# Side-chain substitutions in a minibinder for the VWFA domain of inter-alpha-trypsin inhibitor heavy chain H6

The target is the VWFA domain of human inter-alpha-trypsin inhibitor heavy chain H6: NVVFVIDVSSSMFGTKMEQTKTAMNVILSDLQANDYFNIISFSDTVNVWKAGGSIQATIQNVHSAKDYLHCMEADGWTDVNSALLAAASVLNHSNQEPGRGPSVGRIPLIIFLTDGEPTAGVTTPSVILSNVRQALGHRVSLFSLAFGDDADFTLLRRLSLENRGIARRIYEDTDAALQLKGLYEEI

The starting design is an 86-residue minibinder: SNHPTPREQRIAYRRGANAYVVDALQMGMGFTRKQIVAAKQQRAEGGSTPAIEKEIAKLEDALARLQETYAKLMAKMARERAADNQ

This is the structural model for those sequences.
Amino acid sequence: NVVFVIDVSSSMFGTKMEQTKTAMNVILSDLQANDYFNIISFSDTVNVWKAGGSIQATIQNVHSAKDYLHCMEADGWTDVNSALLAAASVLNHSNQEPGRGPSVGRIPLIIFLTDGEPTAGVTTPSVILSNVRQALGHRVSLFSLAFGDDADFTLLRRLSLENRGIARRIYEDTDAALQLKGLYEEI
Amino acid sequence: SNHPTPREQRIAYRRGANAYVVDALQMGMGFTRKQIVAAKQQRAEGGSTPAIEKEIAKLEDALARLQETYAKLMAKMARERAADNQ
Repeated sequence: NVVFVIDVSSSMFGTKMEQTKTAMNVILSDLQANDYFNIISFSDTVNVWKAGGSIQATIQNVHSAKDYLHCMEADGWTDVNSALLAAASVLNHSNQEPGRGPSVGRIPLIIFLTDGEPTAGVTTPSVILSNVRQALGHRVSLFSLAFGDDADFTLLRRLSLENRGIARRIYEDTDAALQLKGLYEEI
Repeated sequence: SNHPTPREQRIAYRRGANAYVVDALQMGMGFTRKQIVAAKQQRAEGGSTPAIEKEIAKLEDALARLQETYAKLMAKMARERAADNQ
């Protein structure tokens, strides 16, 4: 089960948003048919794409997810704390839905993409780290994608390393989707 | 019918999505409150230092921000429920 958490704050406007959509399209196309996923887009508010919980990565559901990504627009501030805790809530509630397969051999994971630093909600890095660590426990891996030089890579690296993952910095001319695809397949 | 109308689907979607965010804010407030209790216990046992006072202040500010976000969400949900009954 994977939750994609995508920064749609105003700093993402333009090339960053288009490259994010392109990278996500590739990653979504690489999901296995028996994978489950959801998408969270966030700024100063948090939007969970599928309210019923994670859905199976069927061809039709992936197509619908790409349509959702296409409609994302950059606006607002950056509430990292609320976005990551909402991802934790989605992962926690997925265990209660009918038809969920066993999670044997697959660790639930969050793929988190942002181009900035926290500017809304809880903005204190130490508090964000503590809250996210507690919400994820030792059960969820967090992989972070820092877009550009303005992203708070120190925070993102700590978030990921403290939660069984890694952080990668990407730029507008990189192939971040390929790098994430390789890392996702190793898990 | 057993099939929700488009309006009923939009209402259910919004309410389900809000529930995840409410849960996230409640978790954040709970975790932050626990950290405040622990920091105040440390101060009581080890005395007031600039470092512990700064930590408590950061935690109390974070809790206040979470409470404000929670209040705004609850107000938004109340307005949405009123509109749904129209």

The site spans a target strand at Val46 to Val48 and the loop after it, helical surfaces around Ser89 and Asn131, and loops carrying Asp79 and Gly121 to Thr124. The binder's first helix lies across the strand and the helical surfaces, while its second runs beside the target's Gly121 loop.

Every substitution is made in the binder, and each mutant is compared with the best design so far. All structures and binding effects here are computed estimates that experiments would have to confirm.

## Histidine in place of Tyr13

What does histidine do in place of Tyr13, a first-helix residue that rests against the target's Ala51?

It is expected to enhance affinity greatly, and this mutant becomes the best design so far. His13 keeps the contact with Ala51 and adds a hydrogen bond to the backbone of the target's Trp49. A ring nitrogen probably sits where it can pair with that backbone, whereas tyrosine carries its polar group farther out.

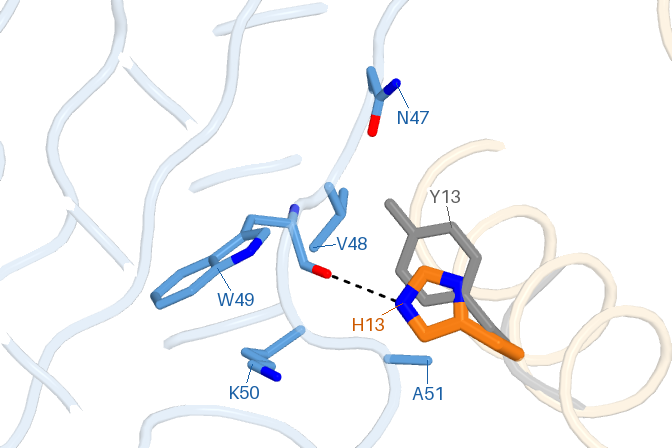
Histidine (orange) in place of Tyr13 (gray), with target residues Asn47 to Ala51 in blue. Dashes in these pictures mark polar contacts in a single prediction; only those that persist from model to model count as bonds in the text.

## Histidine in place of Phe31

Farther along the first helix, Phe31 lies against the target's Asn131, Gln134 and Ala135. How does histidine fare in its place?

A large reduction in affinity is expected, so Phe31 stays. The mutant cannot be placed reliably on the target, which leaves no new contacts to examine. Possibly this patch needs a nonpolar partner for Ala135 and the carbon portions of the neighboring side chains, and histidine is too polar.

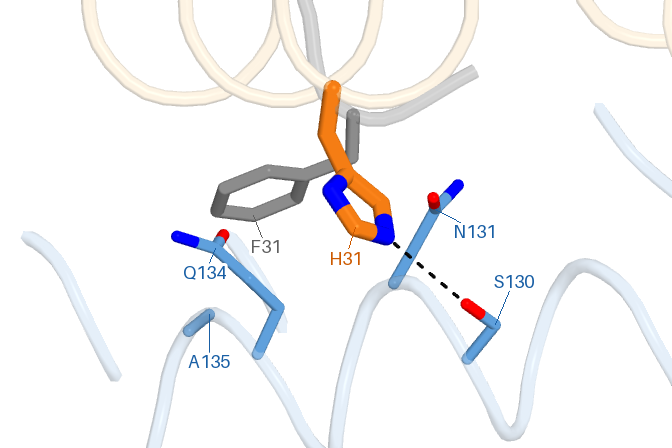
Histidine in place of Phe31, with the target's Ser130, Asn131, Gln134 and Ala135.

## Methionine in place of Tyr20

Tyr20, on the first helix, touches the target's Val48, Ala51, Ser89, Val90 and His93 and hydrogen-bonds to the backbone of Ala51 and Gly53. What happens with methionine in its place?

The substitution is expected to reduce affinity sharply and is dropped. No dependable bound arrangement emerges. Methionine is hydrophobic, but its flexible chain may be a poor replacement for a flat ring that meets several residues at once.

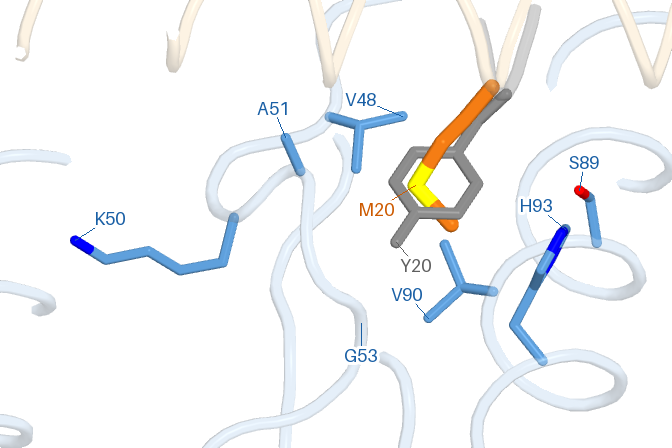
Methionine in place of Tyr20, among target residues including Val48, Ala51, Ser89, Val90 and His93.

## Glutamine in place of Thr69

Thr69, on the second helix, only grazes the target's Asp79 and Gly121. What comes of putting glutamine there?

This mutant is expected to enhance affinity, and Gln69 is carried forward with His13. The new amide hydrogen-bonds to Asp79, and elsewhere the binder's Met27 settles against the target's Ser89. Glutamine's extra length likely lets it reach a carboxylate that threonine could only approach.

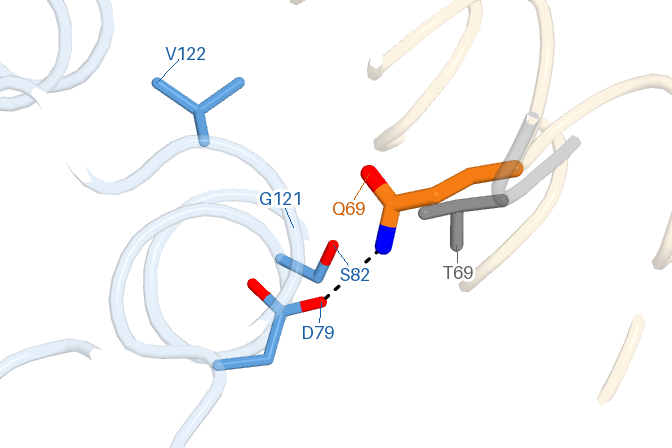
Glutamine in place of Thr69, with the target's Asp79, Ser82, Gly121 and Val122.

## Threonine in place of Asp23

How does the design respond to threonine in place of Asp23, a first-helix residue that both touches and hydrogen-bonds to the target's Ser89?

Affinity is expected to fall steeply, and Asp23 is kept. The binder is modelled in a different pose, with Thr23 against the target's Ile27 and Leu113, outside the original site. This suggests that the bond from aspartate to serine helps hold the helix in position, and that threonine's hydroxyl cannot stand in for the carboxylate.

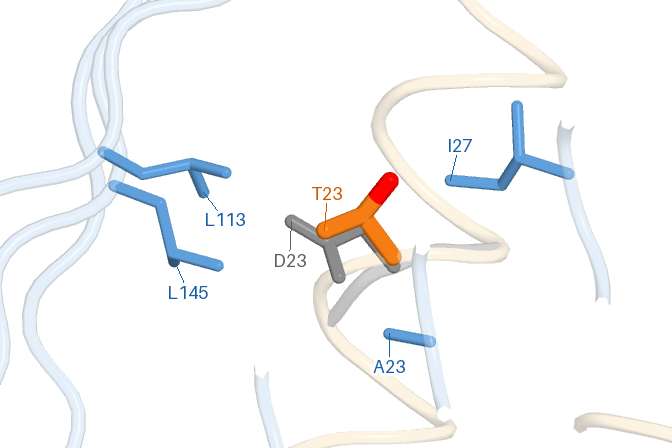
Threonine in place of Asp23, with the earlier binder overlaid on the mutant's pose beside the target's Ala23, Ile27, Leu113 and Leu145.

## Phenylalanine in place of Val21

Val21, on the first helix, meets the target's Val46. What is the effect of phenylalanine in its place?

Affinity is expected to stay about the same, so Val21 remains. The ring keeps Val46 and also reaches the target's Thr45 and Ser82, while the binder's Gln69 picks up a contact with the target's Gly121. There appears to be room for a larger side chain, but laying it against small polar residues may bring little reward.

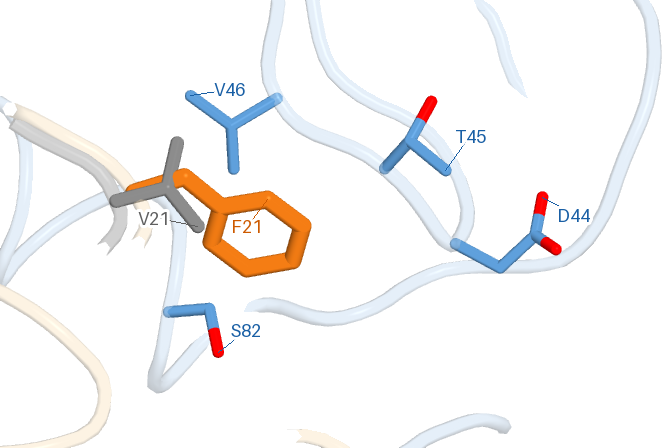
Phenylalanine in place of Val21, with the target's Asp44, Thr45, Val46 and Ser82.

## Methionine in place of Tyr20

Tyr20 still bridges the target's Val48 to Gly53 stretch and the helix bearing Ser89, Val90 and His93. What does methionine do in its place when made in the present best design so far?

Once again it is expected to reduce affinity greatly, and tyrosine stays. As before, the mutant has no trustworthy position on the target. The hydrogen bond added by the binder's Gln69 apparently cannot make up for losing the ring.

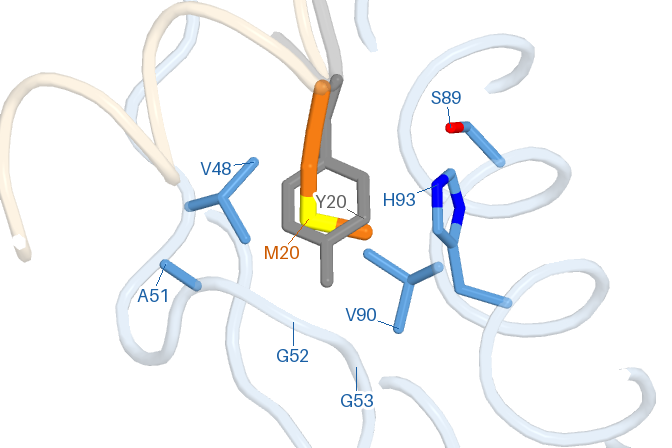
Methionine in place of Tyr20, with the target's Val48, Ala51 to Gly53, Ser89, Val90 and His93.

## Phenylalanine in place of Leu66

On the second helix, Leu66 leans on the target's Val122. How does phenylalanine compare in its place?

It is expected to reduce affinity markedly, and Leu66 is retained. Phe66 touches the target's Asn81 and Leu85 as well as Val122. The binder's Arg65 also gains a contact with Val122, and its Gln69 a hydrogen bond to the target's Ser82, but its Thr32 loses a hydrogen bond to the target's Asn131. The bulkier ring may shift how the helices sit, although the contacts alone do not explain so large a loss.

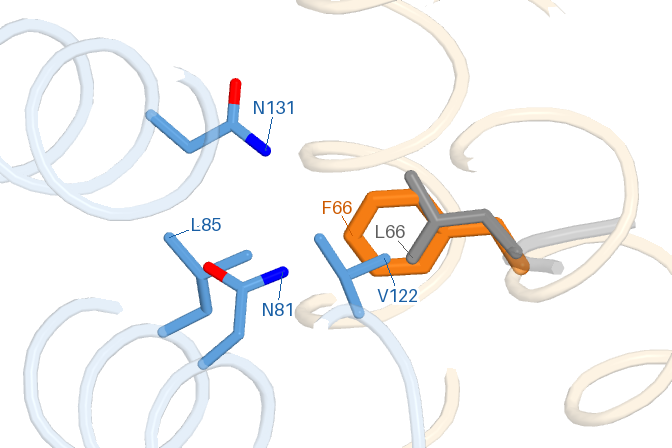
Phenylalanine in place of Leu66, with the target's Asn81, Leu85, Val122 and Asn131.

## Asparagine in place of Ala17

What follows from asparagine in place of Ala17, a first-helix residue that only brushes the target's Val48 and Ala51?

Enhanced affinity is expected, and Asn17 joins His13 and Gln69 in the best design so far. It lies against Val48 and hydrogen-bonds to the target's backbone at Val46 and Val48. Elsewhere, the binder's Arg65 gains a hydrogen bond to the target's Thr123, while its Met27 loses touch with the target's Ser89. An amide can both donate and accept hydrogen bonds, which probably suits it to the exposed backbone of a strand.

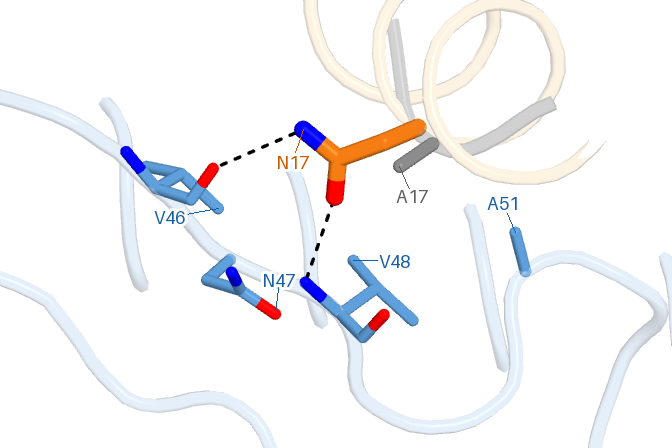
Asparagine in place of Ala17, with the target's Val46, Asn47, Val48 and Ala51.

## Glycine in place of Ala24

The methyl group of Ala24, on the first helix, sits against the target's Leu85 and Ala86. What happens with glycine in its place?

Little change in affinity is expected, and Ala24 stays. Gly24 makes only faint contact with Leu85. The binder's Met27 loses Leu85 and its Gln35 loses a hydrogen bond to the target's Asn131, while its Gln69 gains one to the target's Ser82. The methyl group may contribute little, or these changes may offset one another.

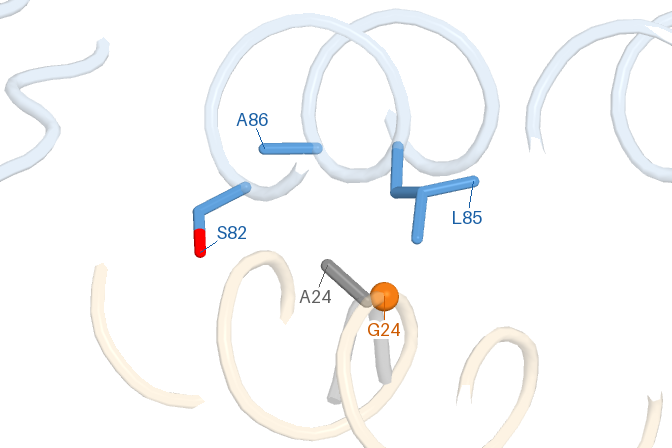
Glycine in place of Ala24, with the target's Ser82, Leu85 and Ala86.

## Phenylalanine in place of Tyr20

Besides its ring contacts, Tyr20 hydrogen-bonds to the target's backbone at Ala51 and Gly53. How does phenylalanine, which has no hydroxyl, fare in its place?

It is expected to leave affinity essentially unchanged, and the design keeps tyrosine. Phe20 lacks both hydrogen bonds but still touches the target's Val48, Ala51, Ser89, Val90 and His93. Set beside the methionine mutants, this suggests that the ring matters more than the hydroxyl.

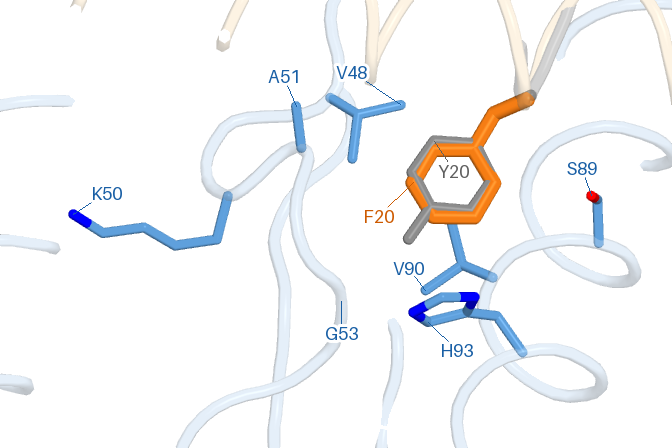
Phenylalanine in place of Tyr20, among target residues including Val48, Ala51, Gly53, Ser89 and His93.

## Tryptophan in place of His13

In the best design so far, His13 touches the target's Ala51 and hydrogen-bonds to the backbone of both Val48 and Trp49. What does tryptophan do in its place?

The expected affinity is about the same, so His13 remains. Trp13 preserves all these interactions and adds a contact with the target's Asn47. Both rings carry an NH group, and that shared feature seems to count for more than their size.

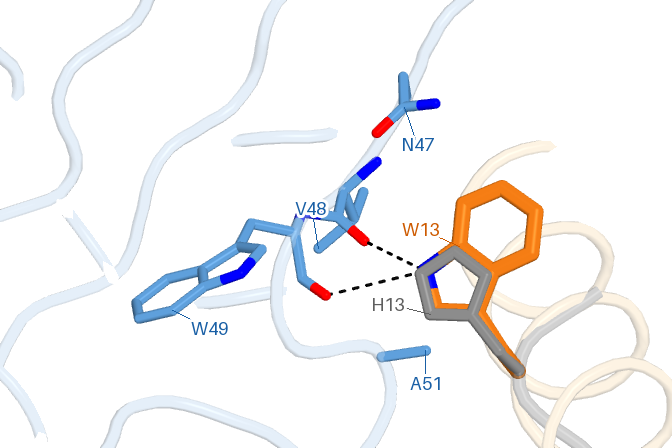
Tryptophan in place of His13, with the target's Asn47, Val48, Trp49 and Ala51.

## Histidine in place of Tyr20

What is the effect of histidine in place of Tyr20, whose ring sits between the target's Ala51 loop and Ser89 helix?

No appreciable change in affinity is expected, and Tyr20 is kept. His20 lies against the same target residues and holds the backbone hydrogen bond to Ala51, trading the one to Gly53 for one to Ser89. The binder's His13 loses its contact with Ala51. Even a smaller, polar ring appears to serve, which points to flat aromatic shape as the main requirement.

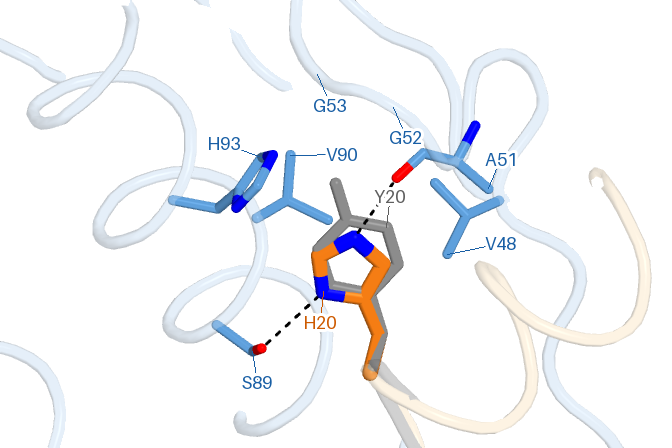
Histidine in place of Tyr20, with the target's Val48, Ala51 to Gly53, Ser89, Val90 and His93.

## Phenylalanine in place of His13

His13 pairs with the target's backbone at Val48 and Trp49 and rests on Ala51. How does the design respond to phenylalanine in its place?

This substitution is expected to reduce affinity and is set aside. Phe13 touches Val48 and Ala51 but forms no hydrogen bonds. Histidine and tryptophan bond to the backbone here, while tyrosine and phenylalanine do not, so a ring NH is the likely advantage.

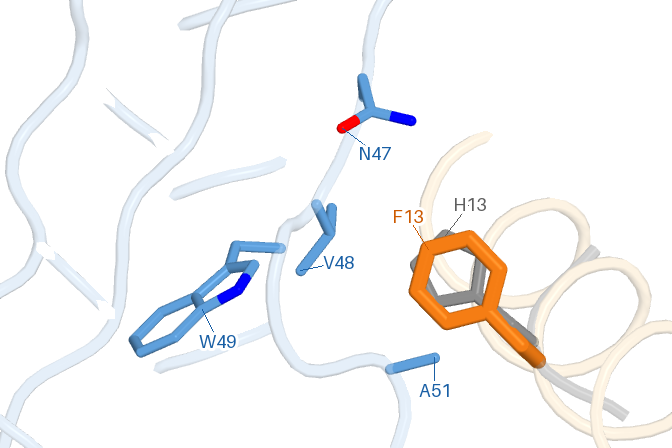
Phenylalanine in place of His13, with the target's Asn47, Val48, Trp49 and Ala51.

## Isoleucine in place of Phe31

What comes of isoleucine in place of Phe31, which covers the target's Asn131, Gln134 and Ala135?

Affinity is expected to hold roughly steady, and Phe31 stays. Ile31 covers the same residues. The binder's Met27 regains the target's Ser89, and its Gln35 loses a hydrogen bond to Asn131. Given the histidine mutant at this position, nonpolar character seems more important here than a ring.

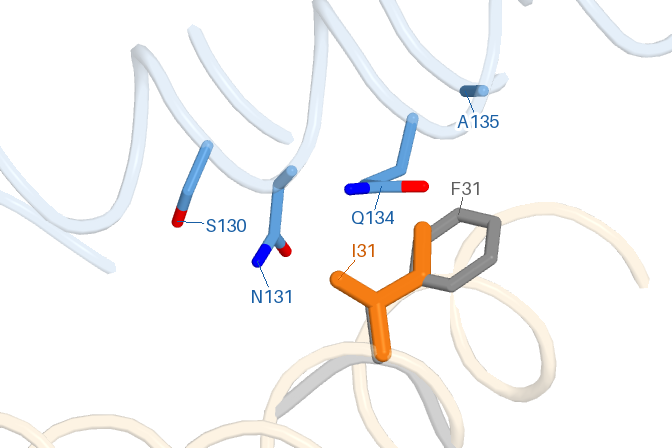
Isoleucine in place of Phe31, with the target's Ser130, Asn131, Gln134 and Ala135.

## Lysine in place of Tyr20

Tyr20 nestles among the target's Val48, Ala51, Ser89, Val90 and His93. How does lysine compare in its place?

It is expected to reduce affinity severely and is not kept. The bound arrangement is too uncertain to give new contacts. Like methionine, lysine is flexible and has no ring, and its charge would probably be costly to bury beside the valines.

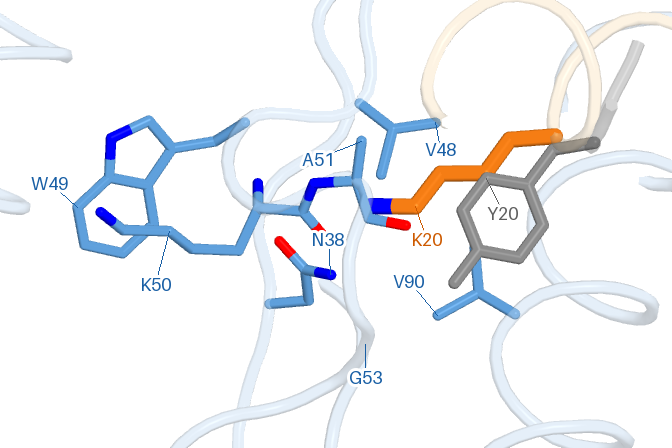
Lysine in place of Tyr20, overlaid on the earlier design's pose, with target residues including Asn38, Val48, Ala51 and Val90.

## The design and its target

The best design overall has histidine in place of Tyr13, asparagine in place of Ala17 and glutamine in place of Thr69. Together they are expected to enhance affinity greatly over the start, and the interface is modelled with confidence.

Its sequence is: SNHPTPREQRIAHRRGNNAYVVDALQMGMGFTRKQIVAAKQQRAEGGSTPAIEKEIAKLEDALARLQEQYAKLMAKMARERAADNQ

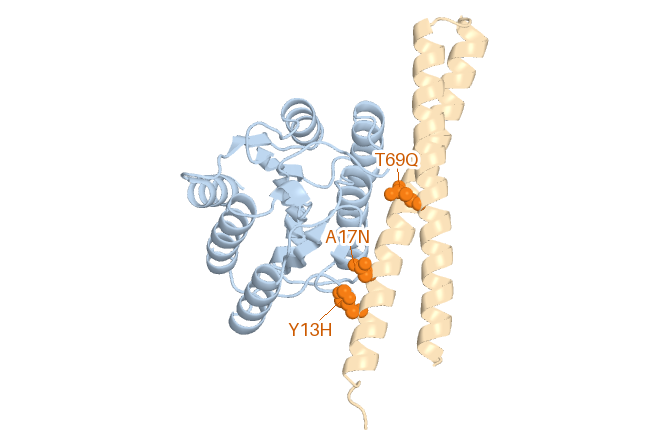
The whole final complex, with the target pale blue, the binder pale orange and the substituted His13, Asn17 and Gln69 side chains as orange spheres.

The predictions favor a first helix anchored by an aromatic ring at binder position 20, where tyrosine, phenylalanine and histidine all serve. They also favor aspartate at 23, facing the target's Ser89, and a nonpolar side chain such as phenylalanine or isoleucine at 31. Around these, the expected gains come with well-placed hydrogen bonds: a ring NH at 13 and asparagine at 17 for the target's backbone from Val46 to Trp49, and glutamine at 69 for its Asp79.

Binder positions 21 and 24 tolerate the substitutions tried, without predicted benefit. The predictions argue against methionine or lysine at 20, threonine at 23, histidine at 31 and rings without an NH at 13. They also prefer leucine to phenylalanine at 66, even though the larger side chain touches more of the target.